How can a small protein grip a surface where exposed aromatic and other oily side chains sit among polar groups and positive charges? This mostly helical site on an HNH domain-containing protein from Planctomycetota poses that problem for a 90-residue minibinder. All structures here are computed, and every binding outcome is a prediction drawn from the modeled interface, not a measurement.

Target sequence: MLEKKRMKAEKPCVLCEVDPAFNEHHLIPRHCHRKTWWKKRFAKEEMQRTISVCKMCHRSIHNLIPDEKKLGRDYFTIERLKAHPAFANYLVWKRRRM

Starting binder: SGMSREEIMDFYRFFMNMARQAREEYRDEGVPGQEELIRMMRDLMEKRLRGEKATEEDEKTLAEVKQLIAQQPEDYAEWFMFYHEMIELM

Predicted complex (target, then binder):
């Protein structure tokens, strides 16, 4: 008799990789989607891209970069977000806590 | 060794933004000790921005901060522990 031993894995936060994802972050915030600058540079599908992030990481993004236009213009990829100096320090701290 | 003044200023601004969000999120519920915790941590960072050396009293304050952090909602307790460790590096 075969038993299913497969446990459903929780999706980890794509930024910190230590906590489970809580919600979705729009890499280009919805506020930017109707603006001409983004419409000229990104397809609709690109503007809808999200990443799965934990609650703390999602809050940290918006508190570090409260200007949504700057967020959408300068930090619209995971790589760019991780390169932000204060956010990089936060991520080092969060991963070390294990 | 230590953080530069610019780094301390960046973390101070980051802390104050997150503190504002914490107050707004829990405005209706209220969180025991949250305002005192924010004030104590703000005061410690401001002392470091003025270039003042940590005193024995400041170390006692930091220990009290850690106790208050343990009483906060889990997601904000994690947030305050990050800043507690940053203050130790300042």
């Amino acid at each position: 008799m075969l038993e299913k031993k497969r446990m459903k894995a929780e999706k980890p936060c794509v930024l910190c990789e230590v906590d489970p994802a809580f919600n979705e972050h729009h890499l280009i915030p919805r506020h930017c989607h109707r603006k001409t600058w983004w419409k000229k540079r990104f397809a609709k599908e690109e503007m809808q891209r999200t990443i799965s992030v934990c609650k703390m990481c999602h809050r940290s993004i918006h508190n570090l970069i409260p200007d949504e236009k700057k967020l959408g213009r300068d930090y619209f990829t995971i790589e760019r977000l991780k390169a932000h100096p204060a956010f990089a320090n936060y991520l080092v701290w969060k991963r070390r806590r294990m | 060794s230590g953080m530069s003044r610019e780094e301390i200023m960046d973390f101070y601004r980051f802390f104050m933004n997150m503190a504002r969000q914490a107050r707004e999120e829990y405005r209706d519920e209220g969180v025991p000790g949250q305002e005192e915790l924010i004030r104590m941590m703000r005061d410690l960072m401001e002392k470091r921005l003025r270039g003042e050396k940590a005193t024995e009293e400041d170390e006692k304050t930091l220990a009290e901060v850690k106790q208050l952090i343990a009483q906060q909602p889990e997601d904000y307790a994690e947030w305050f522990m990050f800043y507690h460790e940053m203050i130790e590096l300042m």

Each step mutates the parent sequence, the best binder so far. Mutated positions always belong to the binder.

## Step 1

What follows from F to I at position 14 and E to D at position 78? In helix 1, F14 rests against target S60, N63 and L64. In helix 4, E78 touches target M56 and W93, pairs with K94 and R97, and lies near the like-charged D19.

Prediction: Predicted affinity falls, and the parent sequence stays. The variant cannot be placed reliably, so no contacts show which mutation matters.

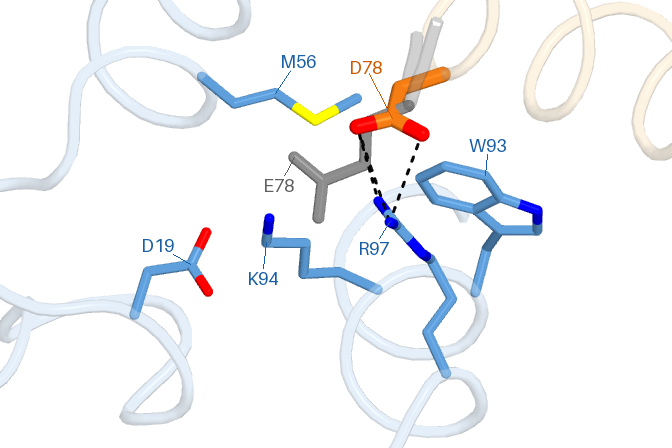
E to D at position 78 near target M56, W93, K94 and R97, with the old side chain gray, the new one orange and target residues blue. Each close-up shows one of several predicted models, with close polar atoms joined by dashes; the text counts only contacts that most of the models share.

## Step 2

What about F to L at position 82, where a helix 4 ring meets target Y90 and W93?

Prediction: The mutation is predicted to impair binding and is dropped. No dependable binding geometry emerges; leucine may cover these aromatic neighbors less well.

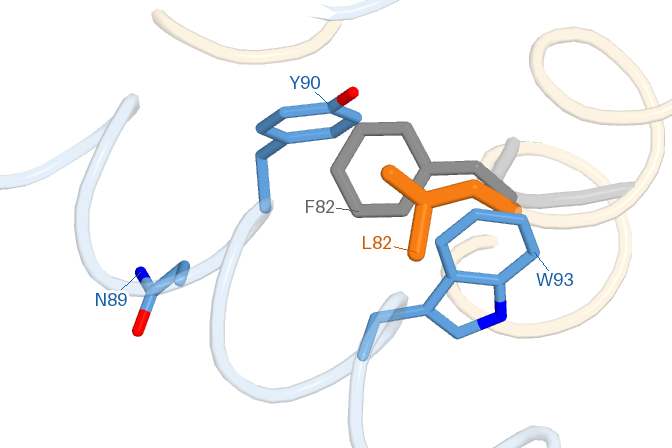
F to L at position 82, overlaid on the parent's pose beside target N89, Y90 and W93.

## Step 3

How does E to Y at position 78 fare, replacing the acid paired with target K94 and R97?

Prediction: It is predicted to be deleterious, so glutamate stays. With the binder's placement uncertain, a poor fit for the bulky ring is only a possibility.

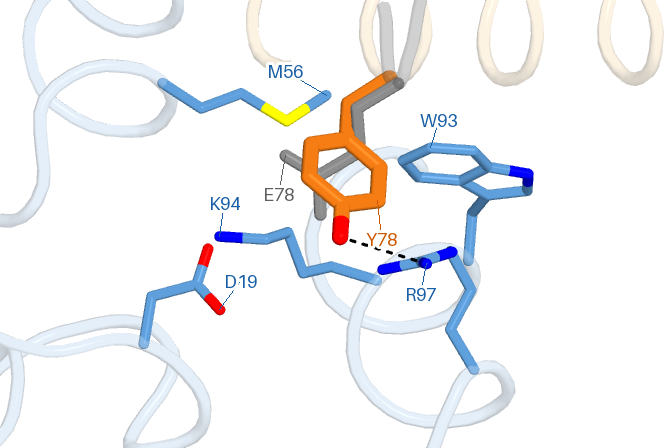
E to Y at position 78 near target D19, M56, W93, K94 and R97.

## Step 4

What does M to T at position 18 do, where helix 1 only grazes target N63?

Prediction: Predicted affinity rises sharply, giving a new parent sequence. T18 hydrogen-bonds to target N63. Binder W79 trades contact with N63 for a hydrogen bond to target S60, while binder D75 loses its salt bridge to target K55. A short hydroxyl side chain probably suits the asparagine's amide better than methionine does.

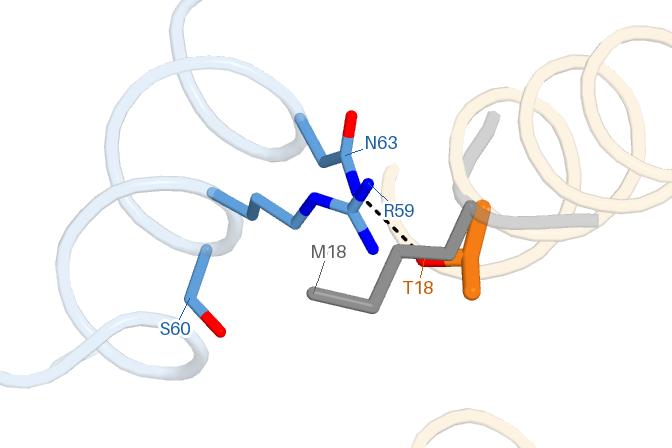
M to T at position 18 near target R59, S60 and N63.

## Step 5

What comes of F to Y at position 11, a helix 1 ring lying against target A86 and N89?

Prediction: This is predicted to improve binding and is kept. Y11 still touches A86 and now hydrogen-bonds to N89, suggesting that the added hydroxyl finds a useful partner. Binder F14 and F82 also gain contact with target Y90 and N89, respectively.

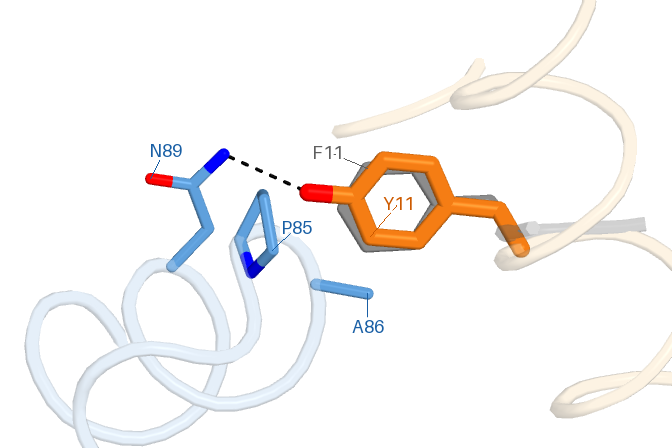
F to Y at position 11 near target P85, A86 and N89.

## Step 6

What if F to A at position 14 accompanies E to D at position 85? F14 touches target S60, N63, L64 and Y90; E85, in helix 4, hydrogen-bonds to target W93 and pairs with R96.

Prediction: Predicted affinity decreases, and neither is kept. A14 reaches only N63 and L64, while D85 holds W93 but loses R96. Hydrogen bonds from binder N17 and W79 also disappear. Losing the ring is a plausible cause, though this step cannot separate the mutations.

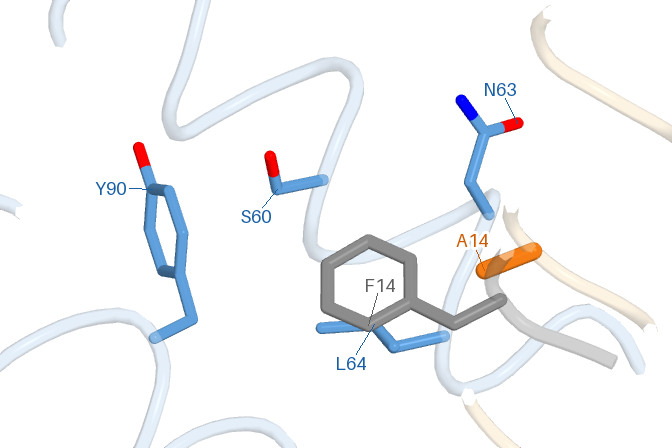
F to A at position 14 near target S60, N63, L64 and Y90.

## Step 7

How do D to V at position 10 and W to S at position 79 fare together? D10, in helix 1, touches target H84; W79, in helix 4, lies against target M56 and R59 and hydrogen-bonds to S60.

Prediction: The pair is predicted to be beneficial and joins the parent sequence. V10 only brushes target L64 and A86, as S79 does M56 and R59. However, binder D75 gains salt bridges to target K55 and R59, and binder Y76 settles against R59, while binder E25 loses its bridge there. Removing the bulky indole may let helix 4 reseat, but neither mutation can be credited alone.

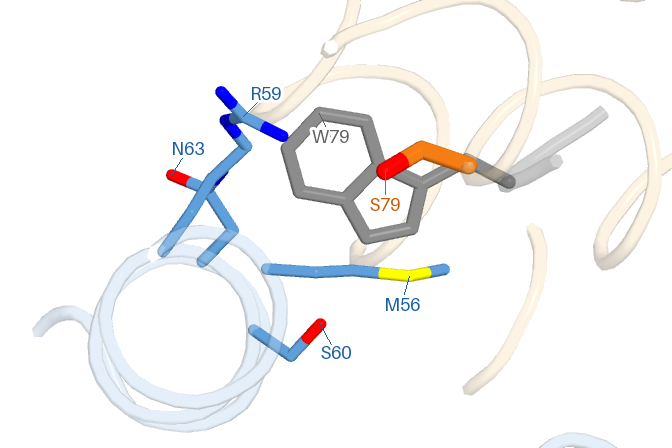
W to S at position 79 near target M56, R59, S60 and N63.

## Step 8

What about D to E at position 75, lengthening the helix 4 acid paired with target K55 and R59?

Prediction: Predicted affinity holds about level, and aspartate stays. E75 keeps a backbone hydrogen bond to R59 but loses both salt bridges, so the contacts do not explain the tie.

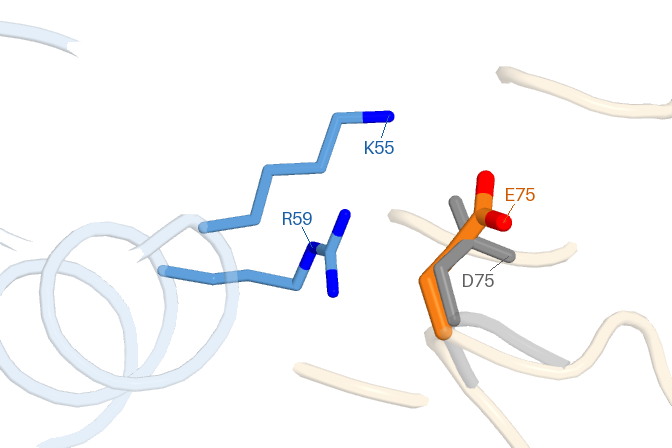
D to E at position 75 near target K55 and R59.

## Step 9

What does Q to E at position 21 change, where helix 1 touches target R59 and hydrogen-bonds to N63?

Prediction: It is predicted to be neutral and is not adopted. E21 keeps both contacts, and it and binder E25 gain salt bridges to R59. The cost of stripping water from the charges may offset their attraction.

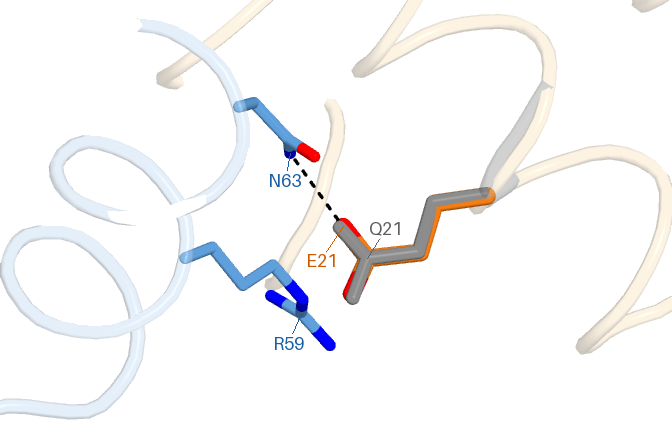
Q to E at position 21 near target R59 and N63.

## Step 10

What happens with E to K at position 85, reversing the charge of a residue that touches and hydrogen-bonds to target W93?

Prediction: Predicted affinity hardly moves, and the parent sequence stands. K85 rests on W93 without the hydrogen bond, suggesting that bond contributes little.

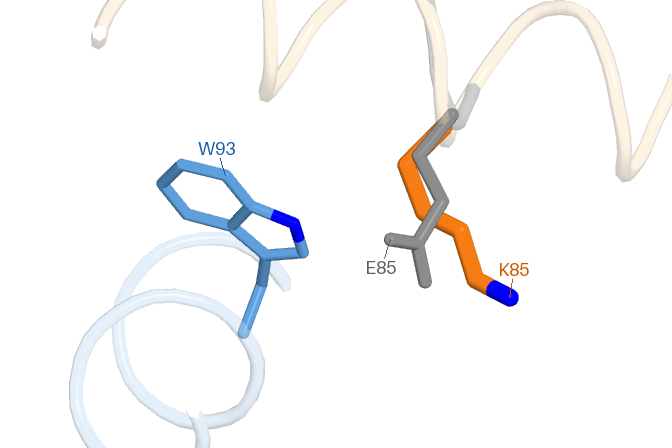
E to K at position 85 beside target W93.

## Step 11

And E to D at position 85 alone, shortening the acid beside target W93?

Prediction: This is predicted to be neutral, so glutamate remains. D85 keeps both W93 contacts and adds a salt bridge to target R97. Although the parent sequence has changed, this points toward losing binder F14 as the trouble in step 6.

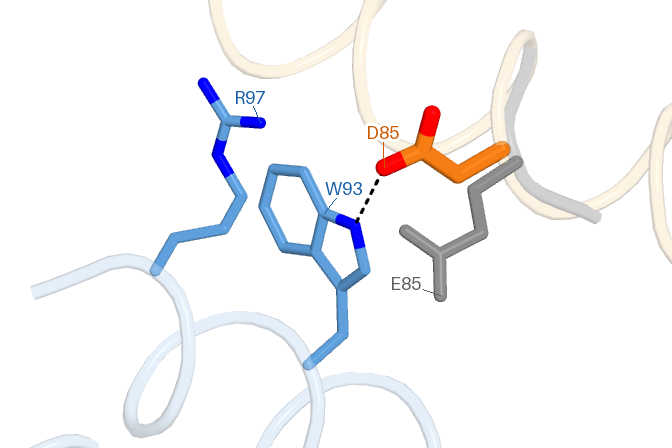
E to D at position 85 near target W93 and R97.

## Step 12

What follows from E to I at position 78, where the acid touches target M56 and W93, pairs with K94 and sits near D19?

Prediction: Predicted affinity is essentially unchanged, and the mutation is set aside. I78 contacts target M56, W93 and R97. Nonpolar contact and relief from D19's repulsion may balance the lost salt bridge.

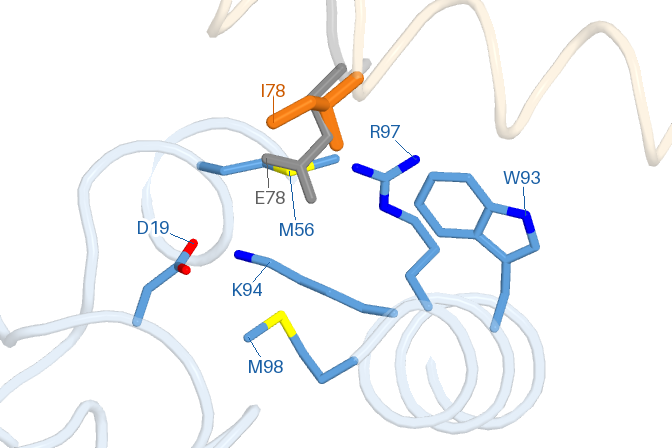
E to I at position 78 near target D19, M56, W93, K94 and R97.

## Step 13

What if S to L at position 79 comes with F to Y at position 82? S79 skims target M56 and R59, while F82 lies against target Y90 and W93.

Prediction: Predicted affinity falls steeply, and both are discarded. Yet L79 contacts M56, R59 and Y90, and Y82 keeps its aromatic neighbors while hydrogen-bonding to target N89 and the Y90 backbone. These gains do not explain the result; crowding or costly burial of the hydroxyl might.

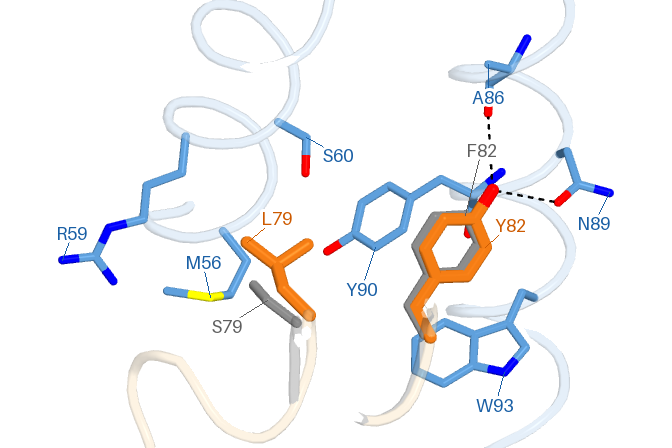
S to L at position 79 and F to Y at position 82 near target M56, R59, N89, Y90 and W93.

## Step 14

How do Q to R at position 21 and E to V at position 78 fare? Q21 contacts target R59 and N63; E78 contacts target M56, W93 and K94.

Prediction: Together they are predicted to impair binding severely, and the parent sequence stays. R21 still hydrogen-bonds to N63 but brings positive charge beside R59. V78 touches the same residues as the tolerated isoleucine, though binder M81 loses target W93. Repulsion seems the likelier cause, but is not isolated.

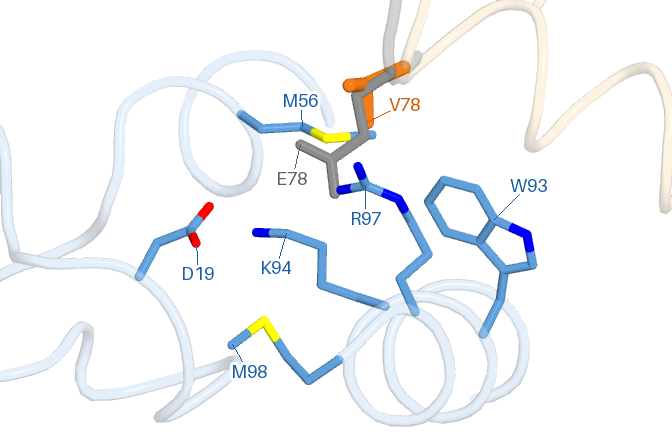
E to V at position 78 near target M56, W93, K94 and R97.

## Step 15

What does E to M at position 85 do, replacing the acid hydrogen-bonded to target W93 with a nonpolar chain?

Prediction: Predicted affinity stays about the same, so methionine is not kept. M85 still touches W93, and that contact may be enough here.

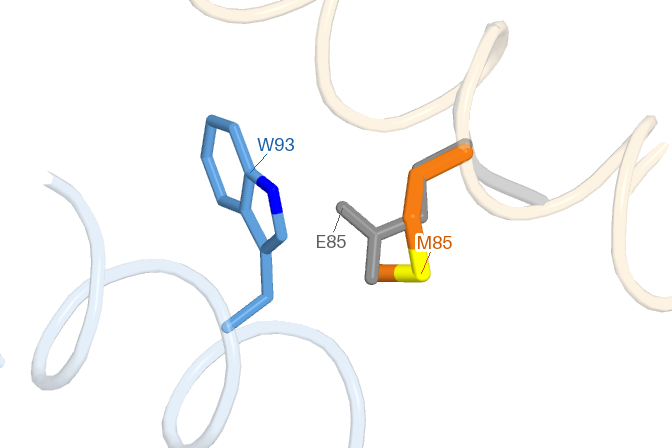
E to M at position 85 beside target W93.

## Step 16

What about N to I at position 17 with M to L at position 86? N17, in helix 1, touches target N63 and hydrogen-bonds to its backbone; M86, in helix 4, scarcely reaches target N89.

Prediction: The pair is predicted to be strongly deleterious and is dropped. I17 contacts target N63 and P66 without the hydrogen bond, while L86 remains peripheral. That lost bond is the likelier cause, despite a new one from binder Y11 to the target A86 backbone, but L86 may contribute.

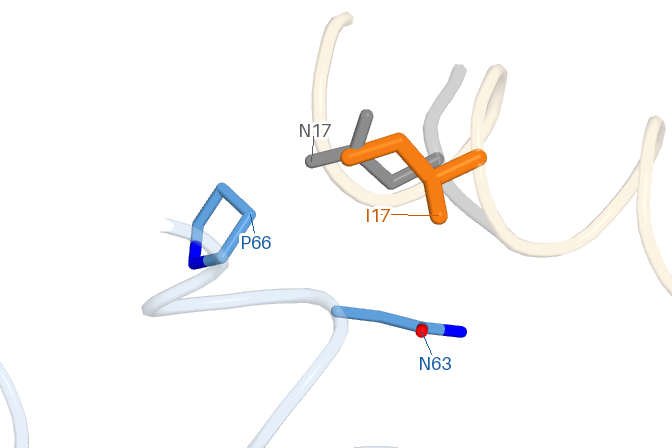
N to I at position 17 near target N63 and P66.

## What this target wants

The best design comes from step 7, with predicted affinity far above the start. It carries D to V at position 10, F to Y at position 11, M to T at position 18 and W to S at position 79.

Final binder: SGMSREEIMVYYRFFMNTARQAREEYRDEGVPGQEELIRMMRDLMEKRLRGEKATEEDEKTLAEVKQLIAQQPEDYAESFMFYHEMIELM

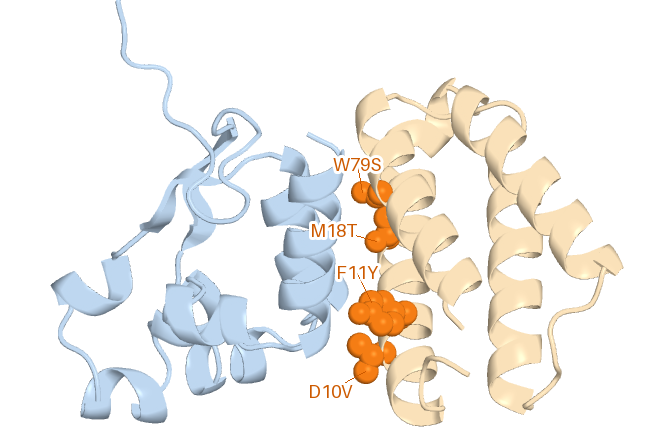
The final complex, with the target pale blue, the binder pale orange and side chains that differ from the start as orange spheres.

On binder helix 1, the predictions favor polar N17, T18 and Q21 around target N63, a tyrosine at position 11 reaching target N89, and a phenylalanine at position 14 over target S60, N63 and L64. On helix 4, they favor F82 against target Y90 and W93, with binder D75 and Y76 beside target R59. A small residue at position 79 is favored, at least alongside binder V10.

Binder position 78 accepts glutamate or isoleucine, and position 85 accepts acidic, basic or nonpolar chains. Extra salt bridges alone do not reliably raise predicted affinity. The predictions disfavor leucine at 82 and tyrosine at 78. From paired mutations only, they also caution against shrinking F14, placing positive charge at 21, removing the amide at 17, and combining leucine at 79 with tyrosine at 82.